The target was a DUF148 domain-containing protein from Salipaludibacillus, possibly a single domain of it: MSIWCALLLTVNILTPEVNAYSENTALYLFAEQDEESVEDLLQQESMKPHIDYYFELLISKHRPDLLEEWLEVERDREAIYKKIKAYSNDEYEKILKSISNEWYENHAKMHERLLAAVKERNNEKIKLSLGHLCSLKKTWNEEVKTIIKEL

The starting binder was a nanobody, numbered sequentially rather than by an antibody scheme: QVQLQESGGGLVQAGGSLRLSCTTSGLKFGLYNTSWFRQAPGEEREFVGAIRSGGGSTDYADSVKGRFTISRDNAKNTFYLQMNSLKTEDTAVYYCAAKLSPLWGLPRNLVYWGQGTQVTVSS

This is the structural model for those sequences.
């Protein structure tokens, strides 16, 4: 998996404070030893502002019509993260299991498409992929909000 | 309830082979990076190897490279450690572990451990 695909998707999943101690321990236990692996970078809290700004610049350049929606989707995701911060492991597992298989499949395809588009410097493919990414993030928010109401 | 259960441990002669399995339940397995650790008496738990959730990327401790192979079967929610050319220094309790990949993670680091299985390599 390339750093671009990981950057596009994982930045929205990470929370700095709840995971700092646990993530460091798990990193030493699992992802040892591929220094600069994409998962190591994504666990670094210091990278979040850079990744957020990168996407804002990318959206502003290629799909400025999406910028307002993108920022709203990101604020919505942050609110979800704050709400579920104290959930039990079983509740997190229920959320992960309840997210549609279609979402997981589309997420994997979007990774592949955006990486290819960026490598080629293909502006039209980048524009299409950013639209798909925005929609994918919005769908994730909507599914998780529904799951949370039933918990 | 999330559970990880090791199996396949036992006594084996030096130079022999053994295959460990870790069967998981209660988690969405395809989202987890999975790994093996071991702990010999009086020593700290040490990393043996890992395989990422996508199944293509593996990493191994230098002490086992070329002798051990990690694999996973997402349809069976199970991952494996094939141990070949075993040495007496491979004697340890072997633990499986699963960590939610940060690509799919919620704002919480989910890590689960098995209870361990003994591997004893006799000379």
């Amino acid at each position: 998996m390339s750093i671009w695909c990981a950057l596009l998707l994982t930045v929205n999943i990470l929370t700095p404070e709840v995971n700092a101690y646990s993530e460091n321990t798990a990193l030493y236990l699992f992802a040892e030893q591929d220094e600069e692996s994409v998962e190591d970078l994504l666990q670094q809290e210091s990278m979040k502002p850079h990744i957020d700004y990168y996407f804002e610049l990318l959206i502003s350049k290629h799909r400025p019509d999406l910028l307002e929606e993108w920022l709203e989707v990101e604020r919505d995701r942050e609110a979800i993260y704050k709400k579920i911060k104290a959930y039990s492991n079983d509740e997190y597992e229920k959320i992960l299991k309840s997210i549609s298989n279609e979402w997981y499949e589309n997420h994997a395809k979007m990774h592949e498409r955006l990486l290819a588009a960026v490598k080629e410097r293909n502006n039209e493919k980048i524009k299409l992929s950013l639209g798909h990414l925005c929609s994918l993030k919005k769908t994730w928010n909507e599914e998780v909000k529904t799951i949370i109401k039933e918990l | 309830q999330v559970q990880l259960q090791e199996s396949g441990g036992g006594l084996v002669q030096a130079g022999g082979s053994l295959r460990l399995s870790c069967t998981t339940s209660g988690l969405k397995f395809g989202l987890y990076n999975t790994s093996w650790f071991r702990q010999a008496p009086g020593e700290e738990r040490e990393f043996v190897g890992a395989i990422r959730s996508g199944g293509g990327s593996t990493d191994y401790a230098d002490s086992v490279k070329g002798r051990f192979t990690i694999s996973r079967d997402n349809a069976k929610n199970t991952f494996y450690l094939q141990m070949n050319s075993l040495k007496t220094e491979d004697t340890a309790v072997y633990y499986c572990a699963a960590k939610l990949s940060p690509l799919w993670g919620l704002p919480r680091n989910l890590v689960y451990w098995g209870q361990g299985t003994q591997v004893t390599v006799s000379s």

The site was mostly helical. The nanobody's CDR3 lay across a hydrophobic stretch formed by target Y81, I84, Y92, L96 and Y104, while CDR1 hydrogen-bonded to target E93, K97 and N101. All structures and binding outcomes here were computed, not measured.

The first mutant replaced W to F at position 104, L to Y at 106 and R to K at 108, all in CDR3, and predicted binding improved. F104 kept the contact with target Y104, added target W103 and H107, and made a backbone hydrogen bond to Y92. In a shifted pose, Y106 left target Y92 and L96 for K48 and Y81, while K108 kept the bond to the target Y87 backbone but lost N89. All three replacements passed into the current lead.

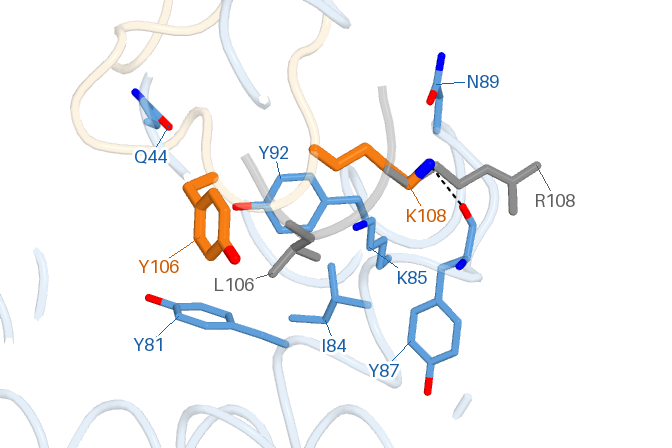
R to K at 108 and L to Y at 106 near target Y81, Y87 and Y92, with old side chains gray, new ones orange and target residues blue. Here and below, any dashes link polar atoms that lie close in one sampled model; the text goes by what most predictions agree on, which may be fewer bonds.

With L to I at position 31 and Y to L at 112, predicted affinity decreased sharply, and no reliable pose emerged. L31 had rested against target L96 and Y104, and Y112 had hydrogen-bonded to target E93. Isoleucine branches closer to the backbone and leucine lacks a hydroxyl, so either could have mattered.

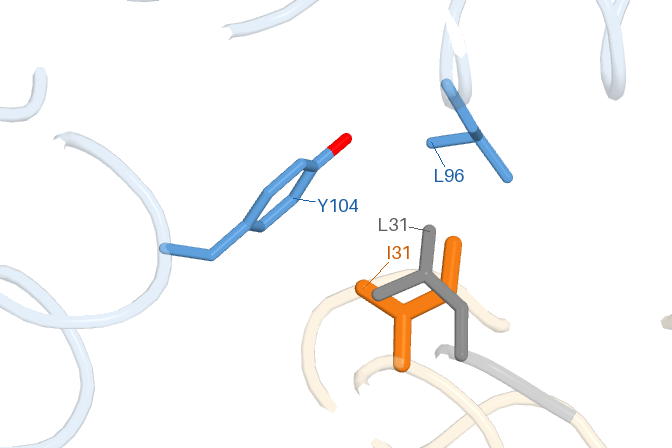
L to I at 31, with target L96 and Y104.

Replacing G to H at position 105 and Y to R at 106 reduced predicted binding. H105 reached target Y81, W103 and W140, but R106 only grazed the surface where the tyrosine had packed. The pose moved, and binder F104 lost its backbone bond to target Y92.

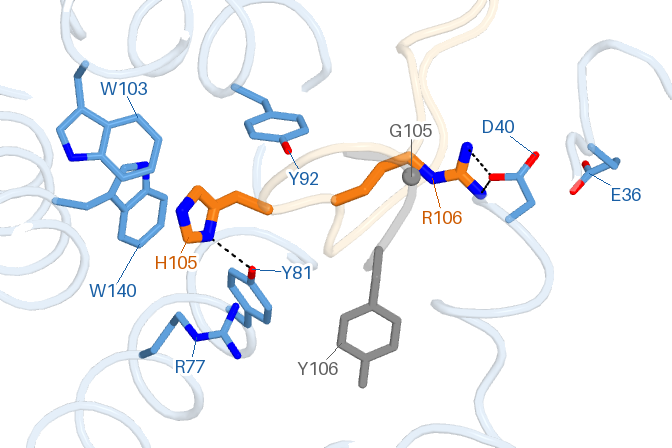
Y to R at 106 and G to H at 105, with target Y81, Y92, W103 and W140.

The next mutant combined L to Y at position 27, R to H at 52 and P to A at 102, and predicted affinity decreased. Y27 gave up the leucine's contact with target E93, H52 found target N19, and position 102 stayed marginal. As the binder shifted, its K28 and Y32 also lost contacts with E93, suggesting a loosened CDR1.

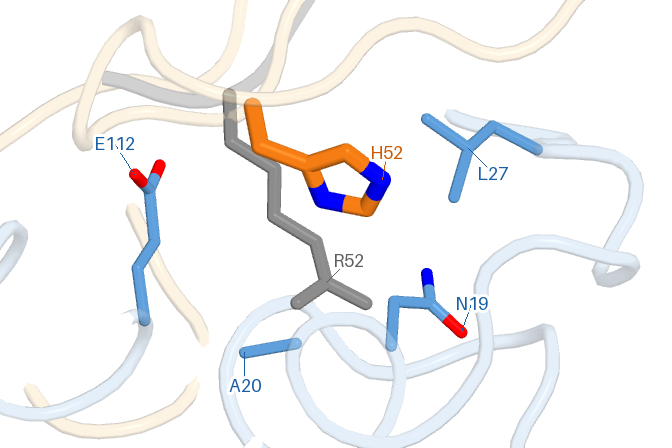
R to H at 52 near target N19, with the old binder superposed on the new pose.

G to M at position 30 with L to W at 103 improved predicted binding. Neither original residue had made a steady contact. Now M30 lay against target N101 and Y104, and the binder's W103 against target C5, H107 and H111. Both larger side chains plausibly buried unused surface, and this mutant became the current lead.

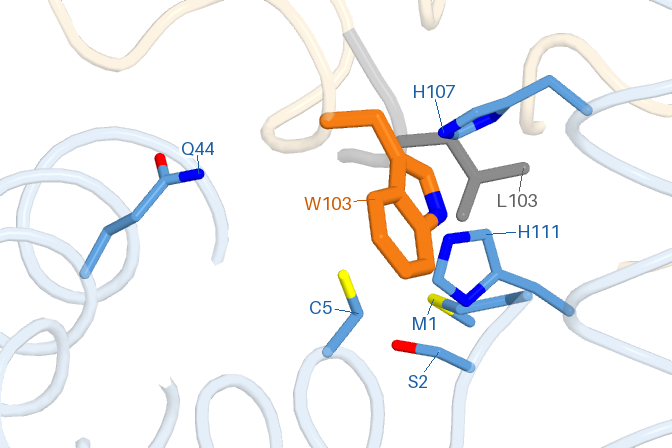
L to W at 103, with target C5, H107 and H111.

After Y to Q at position 106 and P to F at 107, predicted binding was reduced. The tyrosine had covered target E45, K48 and Y81, whereas glutamine only brushed the latter two. F107 touched target Y81 but lost the proline's contact with I84. Removing the ring at 106 may have been the greater cost.

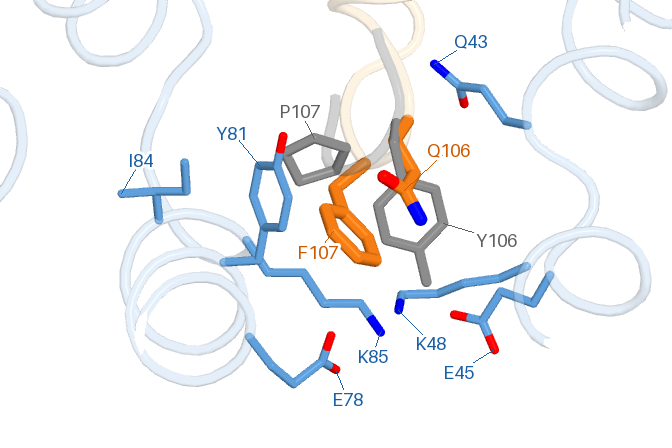
Y to Q at 106 and P to F at 107, with target K48, Y81 and I84.

For Y to M at position 32, L to Y at 110 and V to T at 111, predicted affinity decreased greatly. Methionine could not reproduce the hydrogen bond from Y32 to target E93. Y110 formed its own bond to that glutamate, but binder Y112 lost its bond there, and binder G26 let go of target K97. Position 111 made no steady contact either way.

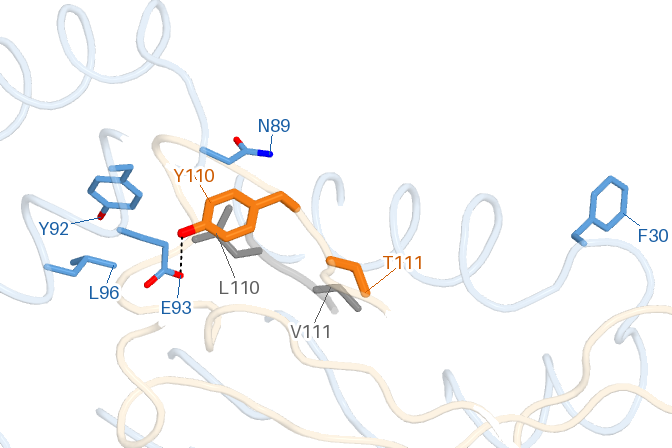
L to Y at 110 and V to T at 111, with target N89, Y92 and E93.

The following mutant carried G to S at position 54, P to F at 107 and V to T at 111, and predicted affinity increased. With Y106 retained this time, F107 touched target Y81, I84 and Y92. S54 and T111 made no steady contact, but the pose shifted so that binder R52 formed a salt bridge with target D40, and binder S101 and P102 engaged target E39. No replacement was isolated, and all three joined the current lead.

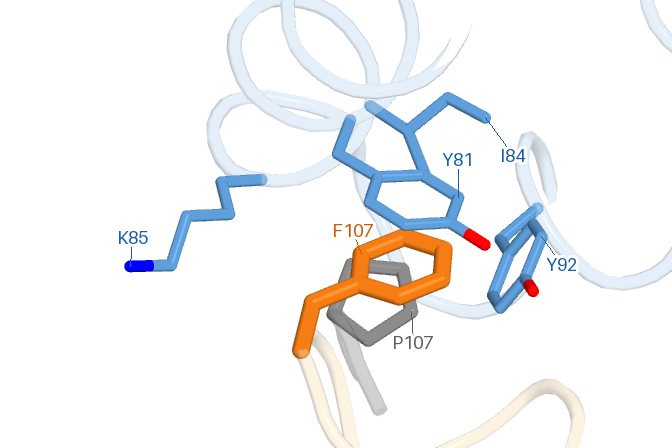
P to F at 107, with target Y81, I84, K85 and Y92.

Predicted binding was strongly reduced by L to S at position 31, R to Y at 52 and F to W at 104. S31 hydrogen-bonded to target Y104, and W104 kept the phenylalanine's contacts. Y52, however, could not replace the arginine's salt bridges to target E39 and D40, and binder S101 and P102 also left E39. Losing this acidic patch seemed the likeliest cause.

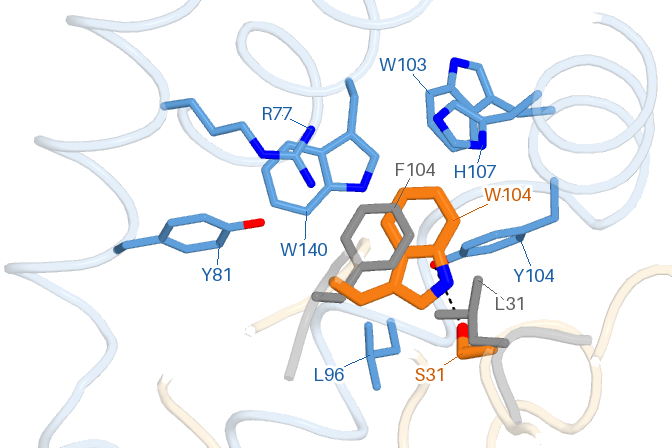
F to W at 104 and L to S at 31 near target L96, W103 and Y104, with the old binder superposed on the new pose.

R to G at position 52, F to L at 104 and Y to W at 106 produced a large decrease in predicted affinity. The salt bridges vanished again. L104 kept its backbone bond to target Y92 but not the ring's packing against target W103, Y104 and H107, and W106 held target Y81 while losing L42 and K48.

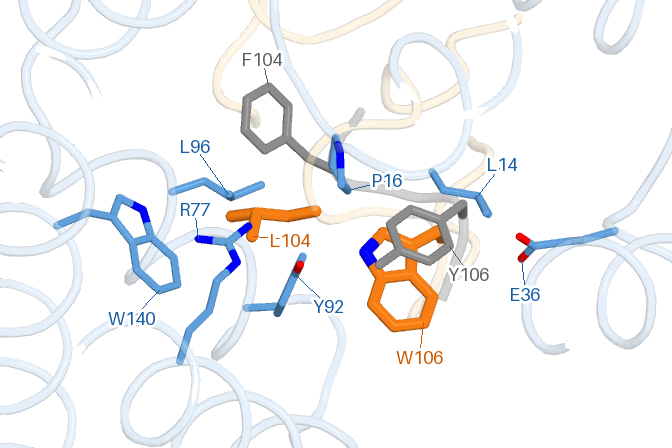
F to L at 104 and Y to W at 106 near target Y92, L96 and W140, with the old binder superposed on the new pose.

With L to W at position 31, W to Y at 103 and K to W at 108, predicted binding was severely reduced, and the complex could not be modelled with confidence. In the current lead, binder W103 spanned target V38, E39, L42, H107 and H111. A smaller ring there, or crowding from tryptophans where L31 and K108 had fitted, could have been responsible.

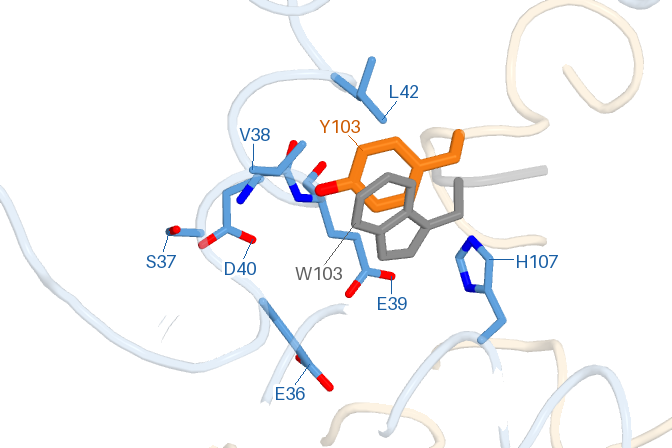
W to Y at 103 near target V38, E39, L42 and H107, with the mutant superposed on the earlier design's pose.

N to S at position 33 with W to L at 103 decreased predicted affinity markedly. N33 had only skimmed target E39, so the tryptophan was probably the larger loss. Leucine made just glancing contact with target Q44 and H107, and in the shifted pose the links from binder R52 to target D40 and binder S101 to target E39 broke.

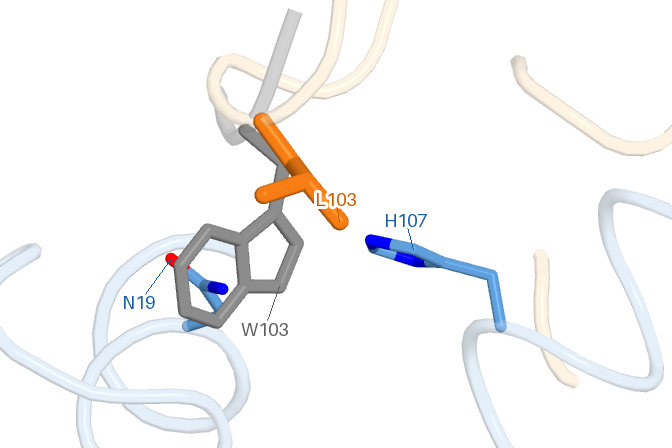
W to L at 103 near target N19 and H107, with the old binder superposed on the new pose.

When the replacements were P to L at position 102 and F to H at 104, predicted binding was much reduced. Proline had nestled against target E39, L42 and Q43, while leucine found no steady partner, perhaps because the loop had lost rigidity. The smaller, more polar H104 kept target Y92 and Y104 but lost target W103 and H107.

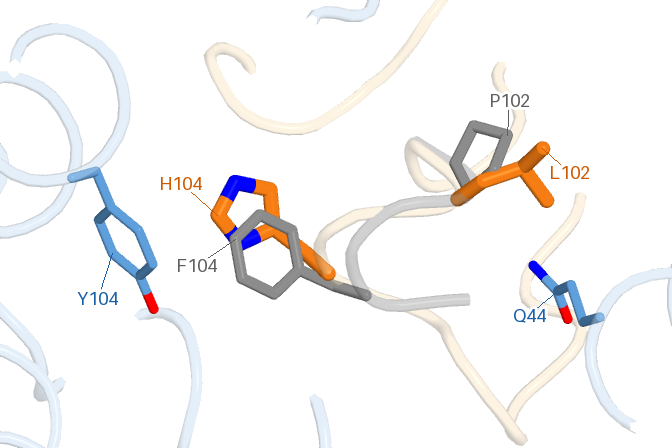
F to H at 104 and P to L at 102 near target Q44 and Y104, with the old binder superposed on the new pose.

Another mutant brought together K to R at position 28, Y to H at 106 and K to R at 108, and predicted affinity decreased. R28 bonded to the target K97 backbone but left E93 and Y104. H106 bonded to target E78, and R108 to the backbone of target K85, Y87 and S88. These polar gains apparently did not repay lost packing, including that of binder F107 against target Y81 and I84.

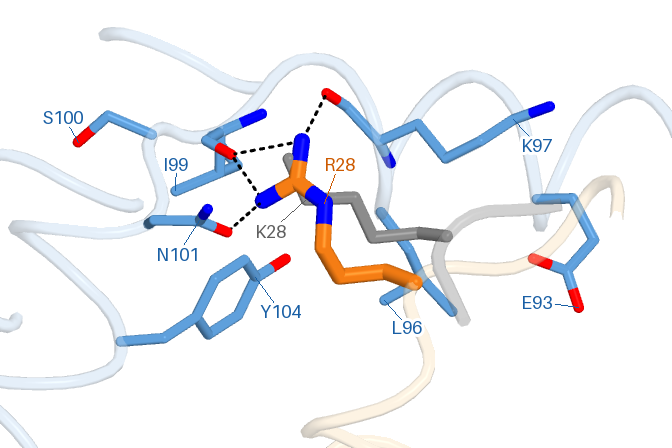
K to R at 28, with target E93, K97, I99 and N101.

S to W at position 57, W to M at 103 and Y to F at 106 greatly reduced predicted binding. Neither W57 nor M103 made steady contact, so the tryptophan's broad footprint at 103 was gone. F106 retained only target Y81, and binder R52 lost target D40, as it had with leucine at 103.

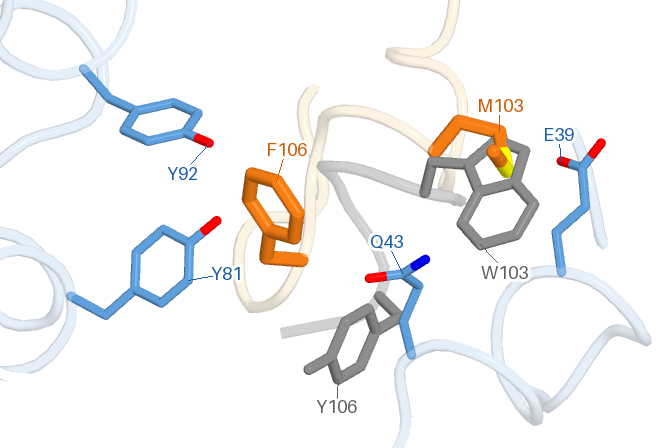
W to M at 103 and Y to F at 106 near target E39, Q43 and Y81, with the old binder superposed on the new pose.

Predicted affinity decreased with S to R at position 57 and K to F at 108. R57 picked up target F30. F108 lay against target I84 and Y92 as the lysine had, but had no amine to bond to the Y87 backbone, and the neighbouring binder F107 lost I84 and Y92.

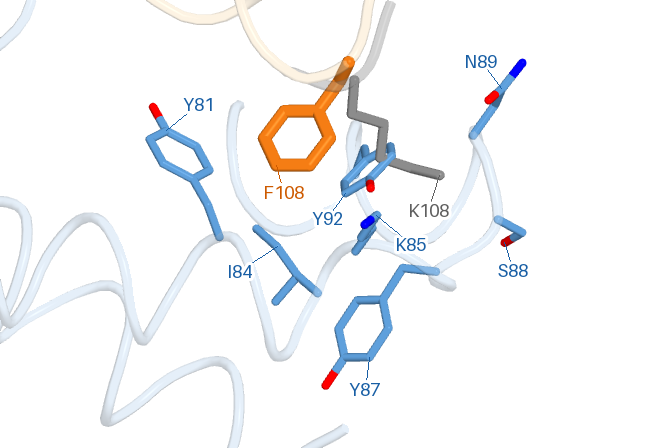
K to F at 108, with target I84, Y87 and Y92.

L to I at position 27, L to I at 110 and Y to G at 112 left predicted binding essentially unchanged. Both isoleucines touched target E93, with I110 giving up target Y92, and glycine removed the hydrogen bond from 112 to E93. That bond therefore looked dispensable, at least in this combination. The current lead stayed.

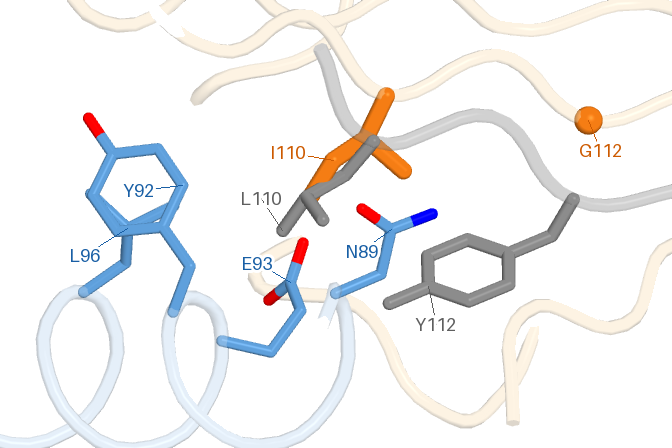
L to I at 110 and Y to G at 112, with target N89, Y92 and E93.

With M to T at position 30, S to Y at 54 and F to W at 107, predicted binding was reduced. T30 hydrogen-bonded to target N101 but lost Y104, while Y54 reached target Y104, A108 and E112. W107 kept target Y81 but traded I84 and Y92 for R77 and W140, suggesting that the larger ring did not fit the phenylalanine's place.

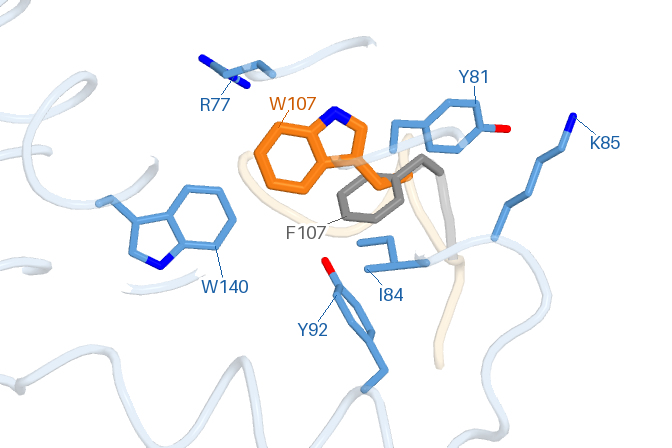
F to W at 107, with target R77, Y81, I84, Y92 and W140.

The best design overall was the eighth mutant, with a confidently modelled interface and predicted binding greatly improved over the start. It carried M30, S54, W103, F104, Y106, F107, K108 and T111: QVQLQESGGGLVQAGGSLRLSCTTSGLKFMLYNTSWFRQAPGEEREFVGAIRSSGGSTDYADSVKGRFTISRDNAKNTFYLQMNSLKTEDTAVYYCAAKLSPWFGYFKNLTYWGQGTQVTVSS

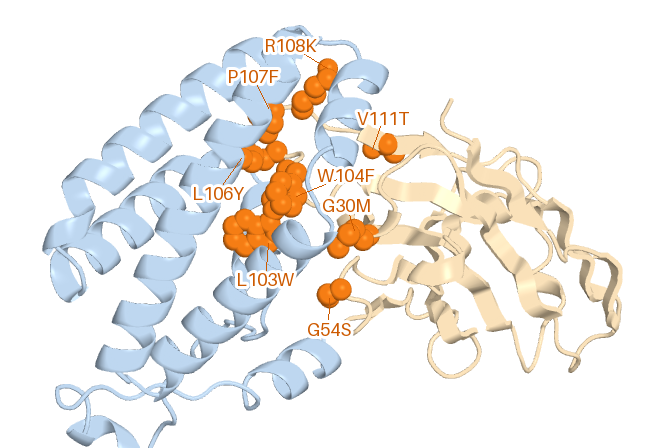
The whole final complex, with the target pale blue, the binder pale orange and side chains that differ from the start as orange spheres.

The predictions favored an aromatic CDR3 with closely matched ring sizes, although replacements always came in groups, so individual preferences remain inferences. On the binder, they favored tryptophan at 103 between target L42 and H107, phenylalanine at 104 against target W103 and Y104, tyrosine at 106 against target K48 and Y81, and phenylalanine at 107 over target I84 and Y92. Around this core they favored binder R52 facing acidic target E39 and D40, proline at 102, and lysine at 108 bonding to the target Y87 backbone. In CDR1, they favored K28 and Y32 for hydrogen bonds to target E93, and hydrophobic M30 and L31 against target Y104. Binder position 112 appeared more forgiving. The models argued against shrinking the side chain at 103, removing the charge at 52 once it had paired, and exchanging well-fitted packing for extra hydrogen bonds or bulk.